The target is a histidine kinase from Teredinibacter turnerae.

Target sequence: MNDELCPPSLFKEAQHLLTDAGFDVGAGVDRLRGNESKLLRLVKMFCESYMQAGEEIERLYKQGDLTNLQRLTHQIKGTAANVGAMAISRLAASIETPIKLGGTEVDEEALAALLDKLTDLQALHTALSDLECQLTGVCENGTLTKDDFLRELSVIKIELEADVASAMDMVERLKVSAKGTEYETESAKVDTMLMSFQLDELNEYIDNLLEAK

Starting minibinder sequence: DFFFFDEPIDFDEYGGNFMILVYIFFNLQEDIKKYKKYGLDPKALKQLEKNYKDLQKYIKKIKKKNQ

The predicted pose of the binder on its target:
């Protein structure tokens, strides 16, 4: 059997979903120096961060809270551009810029369009997650053993002191490996603490896990 | 302030993990604002503020390192 005729890669298939959702995939990949896998992770995080932000944006607009409206649209403008969500970035900019310059009027058509595109992020997130599951099996149970779990925790603890960003990659791999094992809950808690930058609590939690062996 | 970039970022050491830190930064910022606005658990708010300050220091450190 000729393996050169394998199914398209995860990124190739995900590229269609992103393009249909209005992303400039080339720009997103270029910002990450070709790291396609990292782009997909960042797009999923972008969706998680902002797919429900429309409710808060609408609330801020109705309250006339222009300071917080400017702040939130500024965040969306920048983070969207970084992952290639250029339509969202431009809509956020069209709201943010007039307020930044001292204006008090909000383009209601741009606001409504932004809210619609942010809501659409939920469907994109689901479609990307389903595709990843189908093509890579990442949703399938892992095979993490007790010895591997404790070893990975020990390395993560050391890396948290040296390089928190590198520890994030280690925790992501741990979470994937622990899926469906008896270590899934503990590994997810480690990830939650790290993604909330609860470093003191995380170090203590890891120490407790290592001591309880 | 320091969390947006209009220009390409060098991810050689972190491969986009810097952008993950930016997302954590925004999530902490929004949580702190929510806790202050609604008068939620003061002990939890104090912890959130500490985590946010620690993250700010770390982000400044790695941005300086990459310049």
């Amino acid at each position: 059997m000729n393996d050169e005729l394998c199914p398209p890669s995860l990124f190739k298939e995900a590229q269609h979903l992103l393009t249909d959702a209005g992303f400039d995939v080339g720009a997103g990949v270029d910002r990450l120096r070709g790291n396609e896998s990292k782009l997909l992770r960042l797009v999923k995080m972008f969706c998680e961060s902002y797919m429900q932000a429309g409710e808060e944006i609408e609330r801020l607009y109705k309250q006339g809270d222009l300071t917080n409206l400017q702040r939130l649209t500024h965040q969306i403008k920048g983070t969207a551009a970084n992952v290639g969500a250029m339509a969202i970035s431009r809509l956020a900019a069209s709201i943010e810029t007039p307020i930044k310059l001292g204006g008090t009027e909000v383009d209601e058509e741009a606001l409504a369009a932004l809210l619609d595109k942010l809501t659409d992020l939920q469907a994109l997130h689901t479609a990307l997650s389903d595709l990843e599951c189908q093509l890579t099996g990442v949703c399938e149970n892992g095979t993490l053993t007790k010895d591997d779990f404790l070893r990975e925790l020990s390395v993560i603890k050391i890396e948290l002191e040296a390089d928190v960003a590198s520890a994030m990659d280690m925790v992501e791999r741990l979470k994937v490996s622990a899926k469906g094992t008896e270590y899934e809950t503990e590994s997810a808690k480690v990830d939650t603490m790290l993604m909330s930058f609860q470093l003191d609590e995380l170090n203590e939690y890891i120490d407790n896990l290592l001591e309880a062996k | 302030d320091f969390f947006f970039f209009d220009e390409p970022i060098d991810f050689d050491e972190y491969g986009g993990n810097f952008m993950i830190l930016v997302y954590i930064f925004f999530n902490l910022q929004e949580d702190i604002k929510k806790y202050k606005k609604y008068g939620l658990d003061p002990k939890a708010l104090k912890q959130l503020e500490k985590n946010y300050k620690d993250l700010q220091k770390y982000i400044k450190k790695i941005k300086k390192k990459n310049q």

All structures and binding outcomes here are computed rather than measured.

The first design makes the binder mutations G15A/K50F. G15 lies in a loop without lasting target contact, while K50, in helix 2, forms a salt bridge with target D200. The variant is predicted to bind far less tightly than the starting design. It has no reliable pose. Phenylalanine cannot pair with aspartate, and alanine restricts the backbone, so either could be responsible.

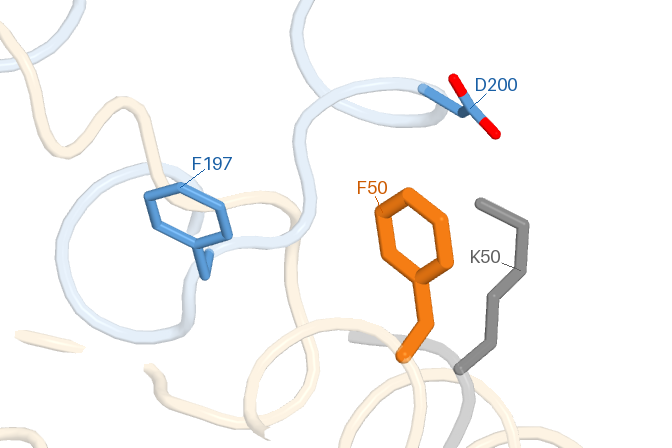
K50F overlaid on the earlier pose near target F197 and D200, with the old side chain gray, the new one orange and target residues blue. In every panel, a dashed line is a polar contact in that particular model; the text counts only contacts that most of the models share.

In D12E/I20Q, loop residue D12 initially pairs with target R33, and I20, in helix 1, rests against target R41, M45, M168 and M195. Predicted association is strongly disfavored relative to the running best, still the starting design. No dependable pose emerges. A polar amide probably suits this methionine-rich patch poorly, though the longer acid at 12 may contribute.

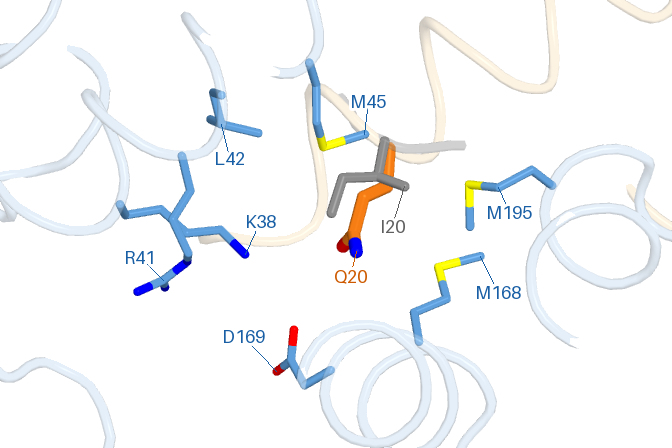
I20Q among target R41, M45, M168 and M195.

Q29E replaces a helix 1 amide that hydrogen-bonds to target Q75. Per the model, binding moves sharply downward. The binder's placement becomes uncertain. Glutamate keeps glutamine's shape but gains a charge and cannot donate a hydrogen bond, and either difference may matter.

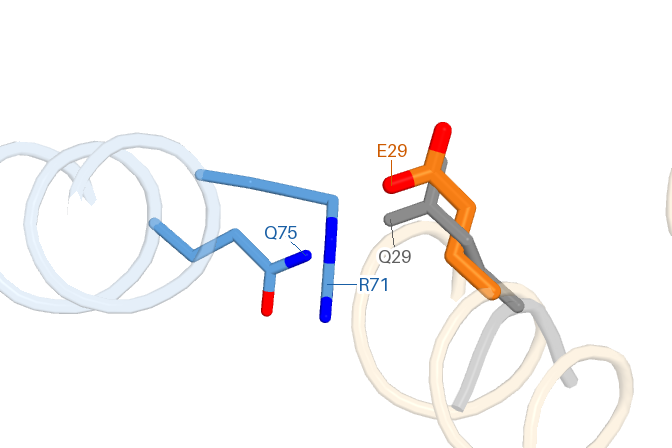
Q29E overlaid on the earlier pose, near target R71 and Q75.

D10S removes a loop aspartate that forms a salt bridge with target R33. Taken alone, this variant is predicted to bind more tightly, and it becomes the running best. S10 makes no persistent contact, so the contacts leave the gain unexplained.

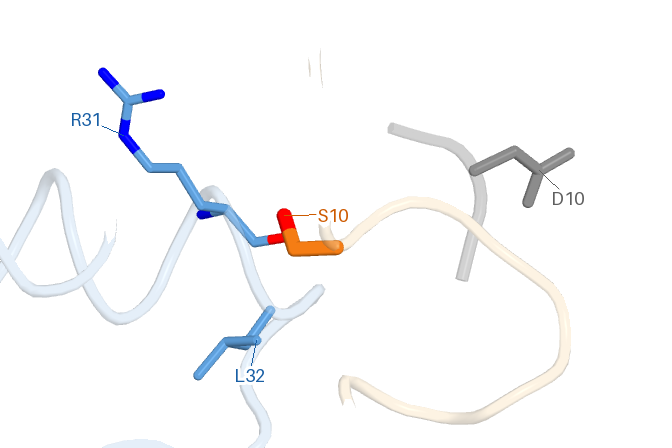
D10S near target R31 and L32, with the old binder overlaid on the new pose.

F2N/Y23I changes F2, a loop residue with no regular target partner, and Y23, which lies in helix 1 against target L42, M45, F46 and T79. Modelled association is on par with the running best, which stays. N2 grazes target H74, and I23 keeps M45 and T79. Binder M19 now reaches target T79 and binder I20 reaches target L42, perhaps compensating for the smaller side chain.

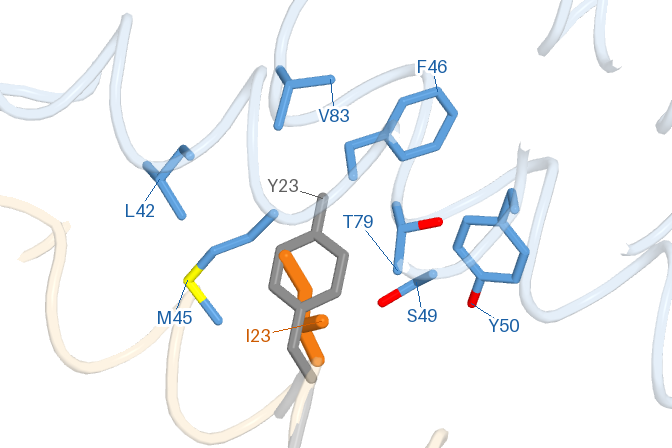
Y23I beside target L42, M45, F46 and T79.

F26L replaces a helix 1 ring that sits against target Q75 and T79. Computed binding falls steeply. The model cannot place the variant with confidence. Leucine is also hydrophobic, so the ring's broad, flat face is probably what matters.

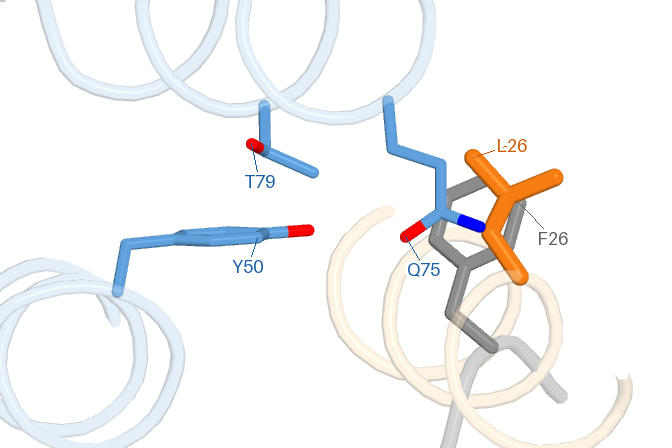
F26L overlaid on the earlier pose, near target Y50, Q75 and T79.

F26Y/E30N alters the same ring along with E30, one turn away, which forms a salt bridge with target R71 and a hydrogen bond with target Q75. The variant is expected to bind more tightly, and both mutations enter the running best. Y26 preserves the ring's packing, N30 hydrogen-bonds to R71 and Q75, and binder Y38 now meets target R59. A neutral amide seems able to serve both polar partners, but neither mutation can be credited separately.

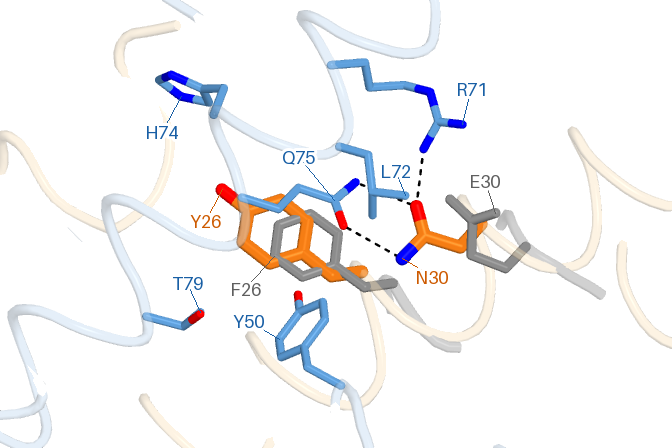
F26Y/E30N beside target R71, Q75 and T79.

Y26F/K33R removes the hydroxyl from the ring on target Q75 and T79, and replaces K33, a helix 1 residue against target R71. Predicted association matches the running best, so neither mutation is kept. F26 packs as before. The new arginine touches target N68 and pairs with target E56, while binder N30 loses its bond to R71. These shifts may cancel, and the hydroxyl appears dispensable here.

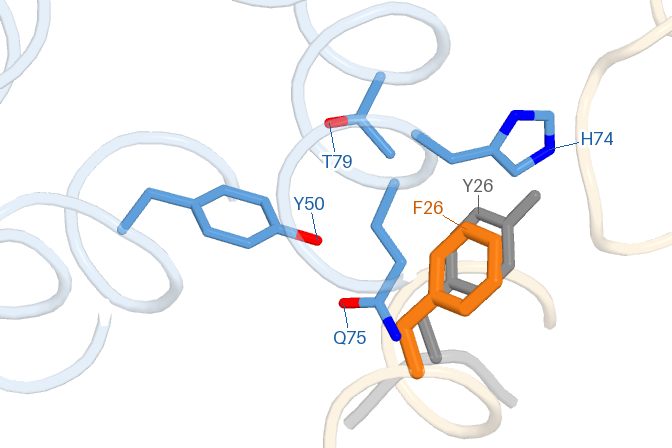
Y26F near target Y50, Q75 and T79.

N30L replaces the amide bonded to target R71 and Q75. Per the model, binding drops a long way. L30 still touches Q75, but both hydrogen bonds are gone, and binder K37 loses its bond to target Q63. Leucine is close to asparagine in size, which suggests that the position needs polar groups.

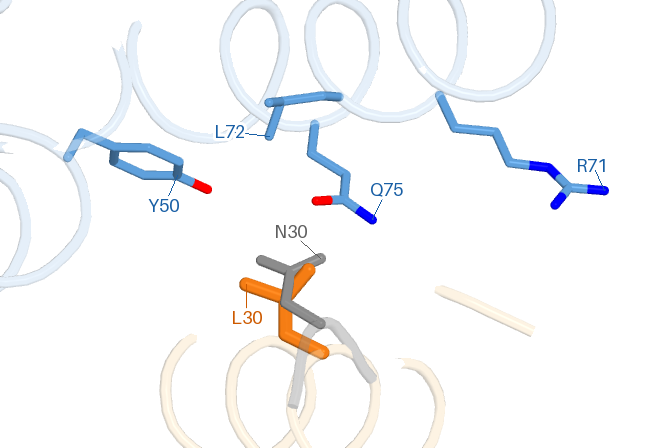
N30L near target R71, L72 and Q75.

In K37Q/Q47Y, the original K37, in helix 1, touches target L60, hydrogen-bonds to Q63 and pairs with D65. Binder Q47, in helix 2, touches target Q198 and hydrogen-bonds to E201. The variant is predicted to bind much less tightly than the running best. The binder docks differently, and neither new residue holds a contact. Lost polar anchors could explain this, though their shares are unknown.

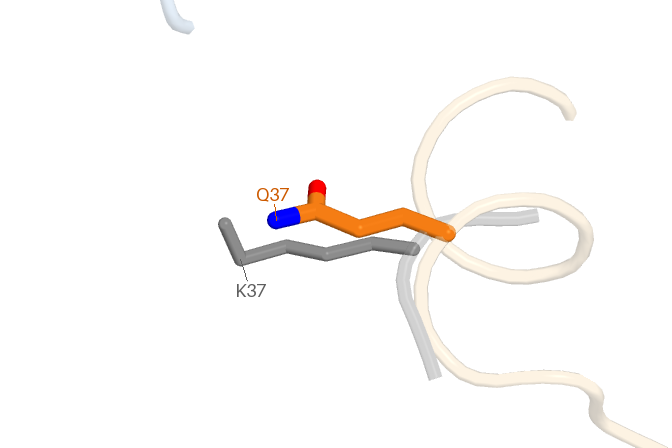
K37Q, with the old binder overlaid on the new pose and no target residue close enough to draw.

Y58G removes a helix 2 side chain that lies against target V164 and F197 and hydrogen-bonds to D163 and the A165 backbone. Modelled association is heavily disfavored. The pose changes, with G58 out of contact. Glycine supplies neither ring nor hydroxyl and may also loosen the helix.

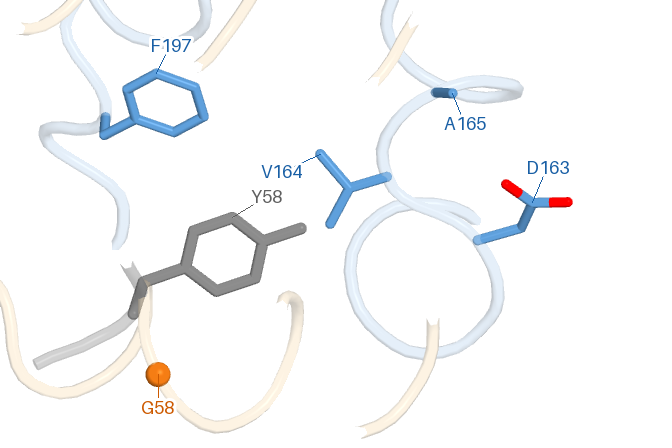
Y58G near target D163, V164, A165 and F197.

G16P/Y23M changes G16, which begins helix 1 and only brushes target L32, K38 and L42, and Y23, against target L42, M45, F46 and T79. Computed binding moves neither up nor down, and the running best stands. P16 settles against K38, and M23 keeps the tyrosine's partners. Proline is often comfortable at a helix start, and flexible methionine can plausibly follow this hydrophobic surface.

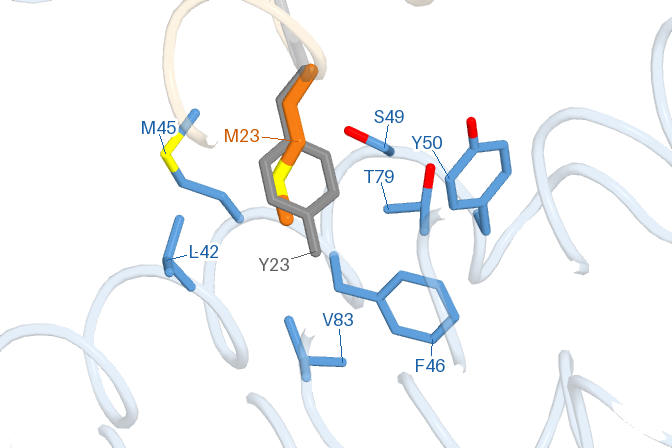
Y23M among target L42, M45, F46 and T79.

D1S/Y38H replaces terminal D1, which touches target H74, and Y38, in helix 1 against target R59. The variant is expected to bind far more weakly than the running best. In an altered pose, S1 only skims target N82 and H38 has no stable partner. The contacts do not reveal why these peripheral changes cost so much.

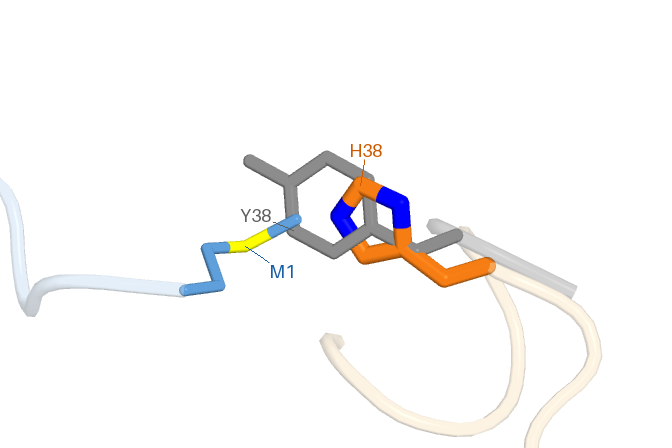
Y38H near target M1, with the old binder overlaid on the new pose.

Y26D/N51H changes the ring on target Q75 and T79 together with N51, a helix 2 residue that touches target F197 and Q198 and bonds to the S196 backbone. Predicted association is strongly disfavored. No trustworthy pose is found. As with F26L, losing the ring is a likely cause, although the bulkier H51 could also interfere.

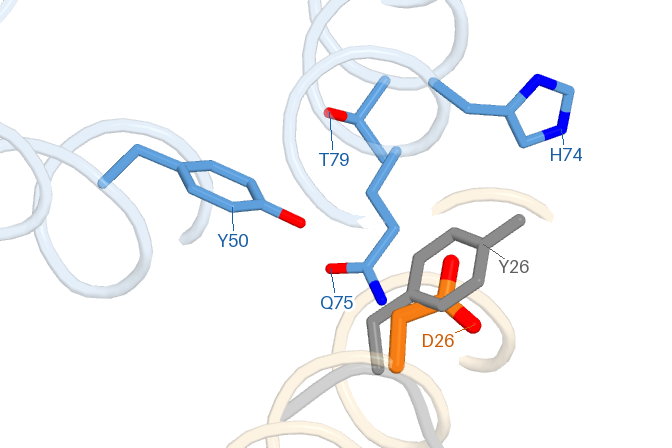
Y26D overlaid on the earlier pose, near target Q75 and T79.

Y23M, now by itself, replaces the tyrosine against target L42, M45, F46 and T79. Per the model, binding stays level, and the mutation is not kept. M23 retains all but T79, suggesting that this site needs hydrophobic bulk more than an aromatic ring.

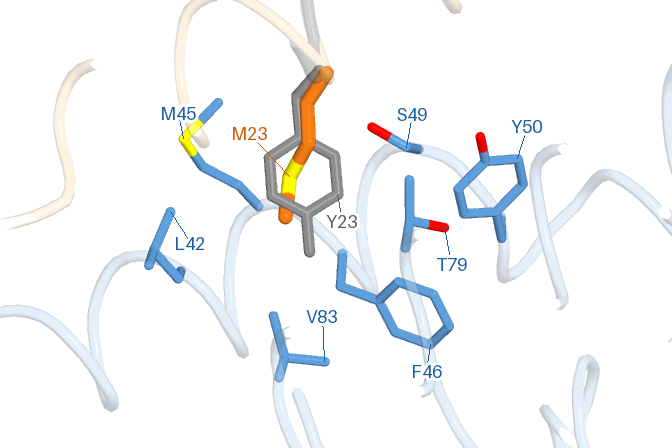
Y23M near target L42, M45, F46 and T79.

S10D/G16P restores aspartate where S10 grazes target R31 and R33, and replaces the glycine lightly touching target L32, K38 and L42. The variant is predicted to bind more tightly, and it becomes the running best. D10 does not recover its salt bridge. P16 rests on K38, while binder I9 gains backbone hydrogen bonds to target R31 and N82 and nestles against N82. The pair may seat the loop better. Since aspartate earlier trailed serine and G16P brought no gain alongside Y23M, the benefit probably depends on context.

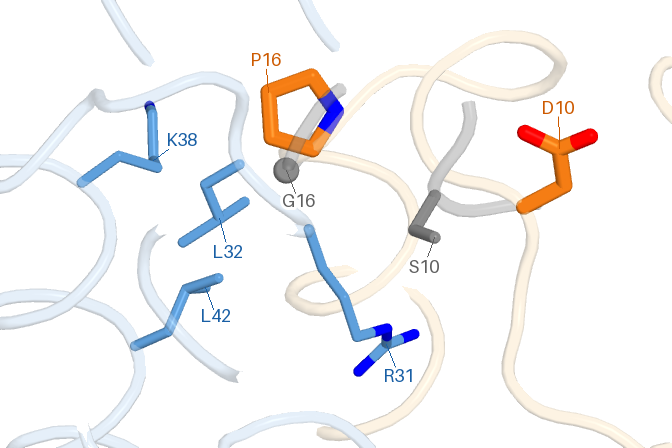
S10D/G16P near target R31, L32, K38 and L42.

K33L replaces a lysine that lies against target R71 despite their shared positive charge. Modelled association is on par with the running best, which is retained. L33 still touches R71. Removing the like charge brings no clear reward, perhaps because solvent already screens it.

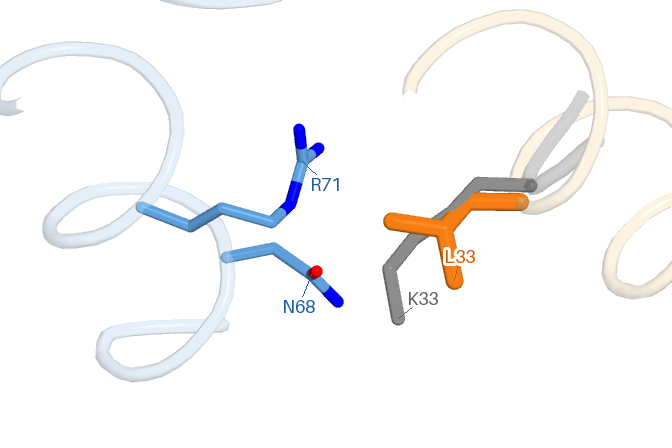
K33L near target N68 and R71.

Y26F/Y38R changes the ring on target Q75 and T79 and the tyrosine that now just brushes target E56 and R59. Computed binding moves downward. F26 keeps its packing, while R38 pairs with E56 but crowds the like-charged R59. Binder I9 also loses its bond to target R31 and its packing against N82. Repulsion or a disturbed loop may outweigh the new salt bridge, but neither mutation is isolated.

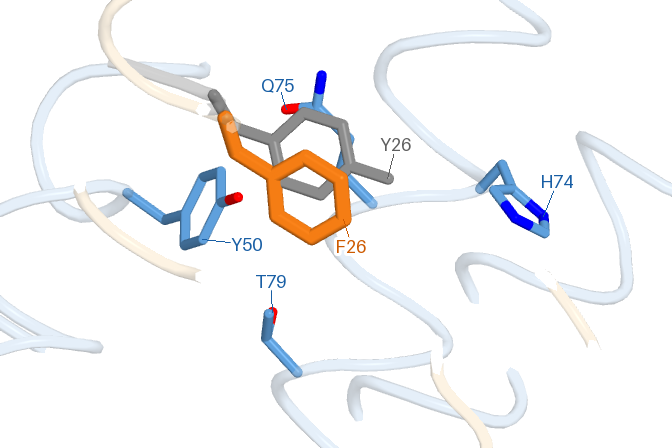
Y26F beside target H74, Q75 and T79.

The best design overall carries G16P/F26Y/E30N, with position 10 back at aspartate. It has a confidently modelled interface and is predicted to bind far better than the starting design.

Final sequence: DFFFFDEPIDFDEYGPNFMILVYIFYNLQNDIKKYKKYGLDPKALKQLEKNYKDLQKYIKKIKKKNQ

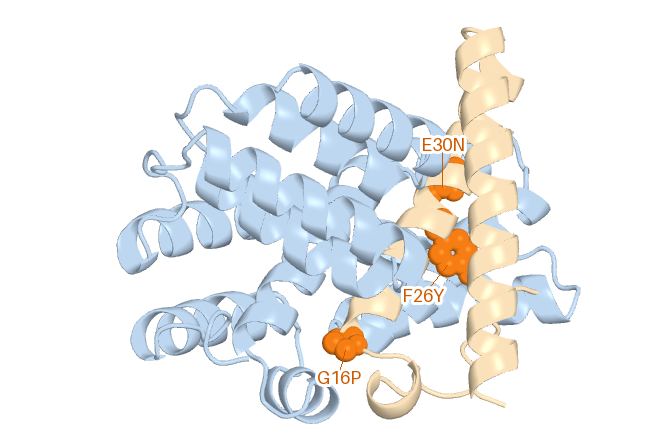
The final complex, with the target pale blue, the binder pale orange and side chains that differ from the start as orange spheres.

The predictions favor a hydrophobic face on helix 1, with binder M19, I20, L21, Y23 and I24 covering target L42, M45, F46, M168 and M195. Position 23 tolerates other sizeable hydrophobic residues. Position 26 appears to need an aromatic ring against target Q75 and T79, flanked by the amides Q29 and N30, which bond to target R71 and Q75. Position 33 is permissive.

On helix 2, the model favors keeping Y58 against target V164 and F197, probably along with the polar contacts of binder Q47, K50 and N51. At the start of helix 1, P16 suits target K38 when accompanied by D10. The predictions argue against E29, L30, G58 and nonaromatic residues at 26 and, less certainly, against a polar residue at 20 or changes at 37 and 38. A salt bridge does not by itself make a design better in these predictions, since some are lost in improved designs and others are gained without benefit.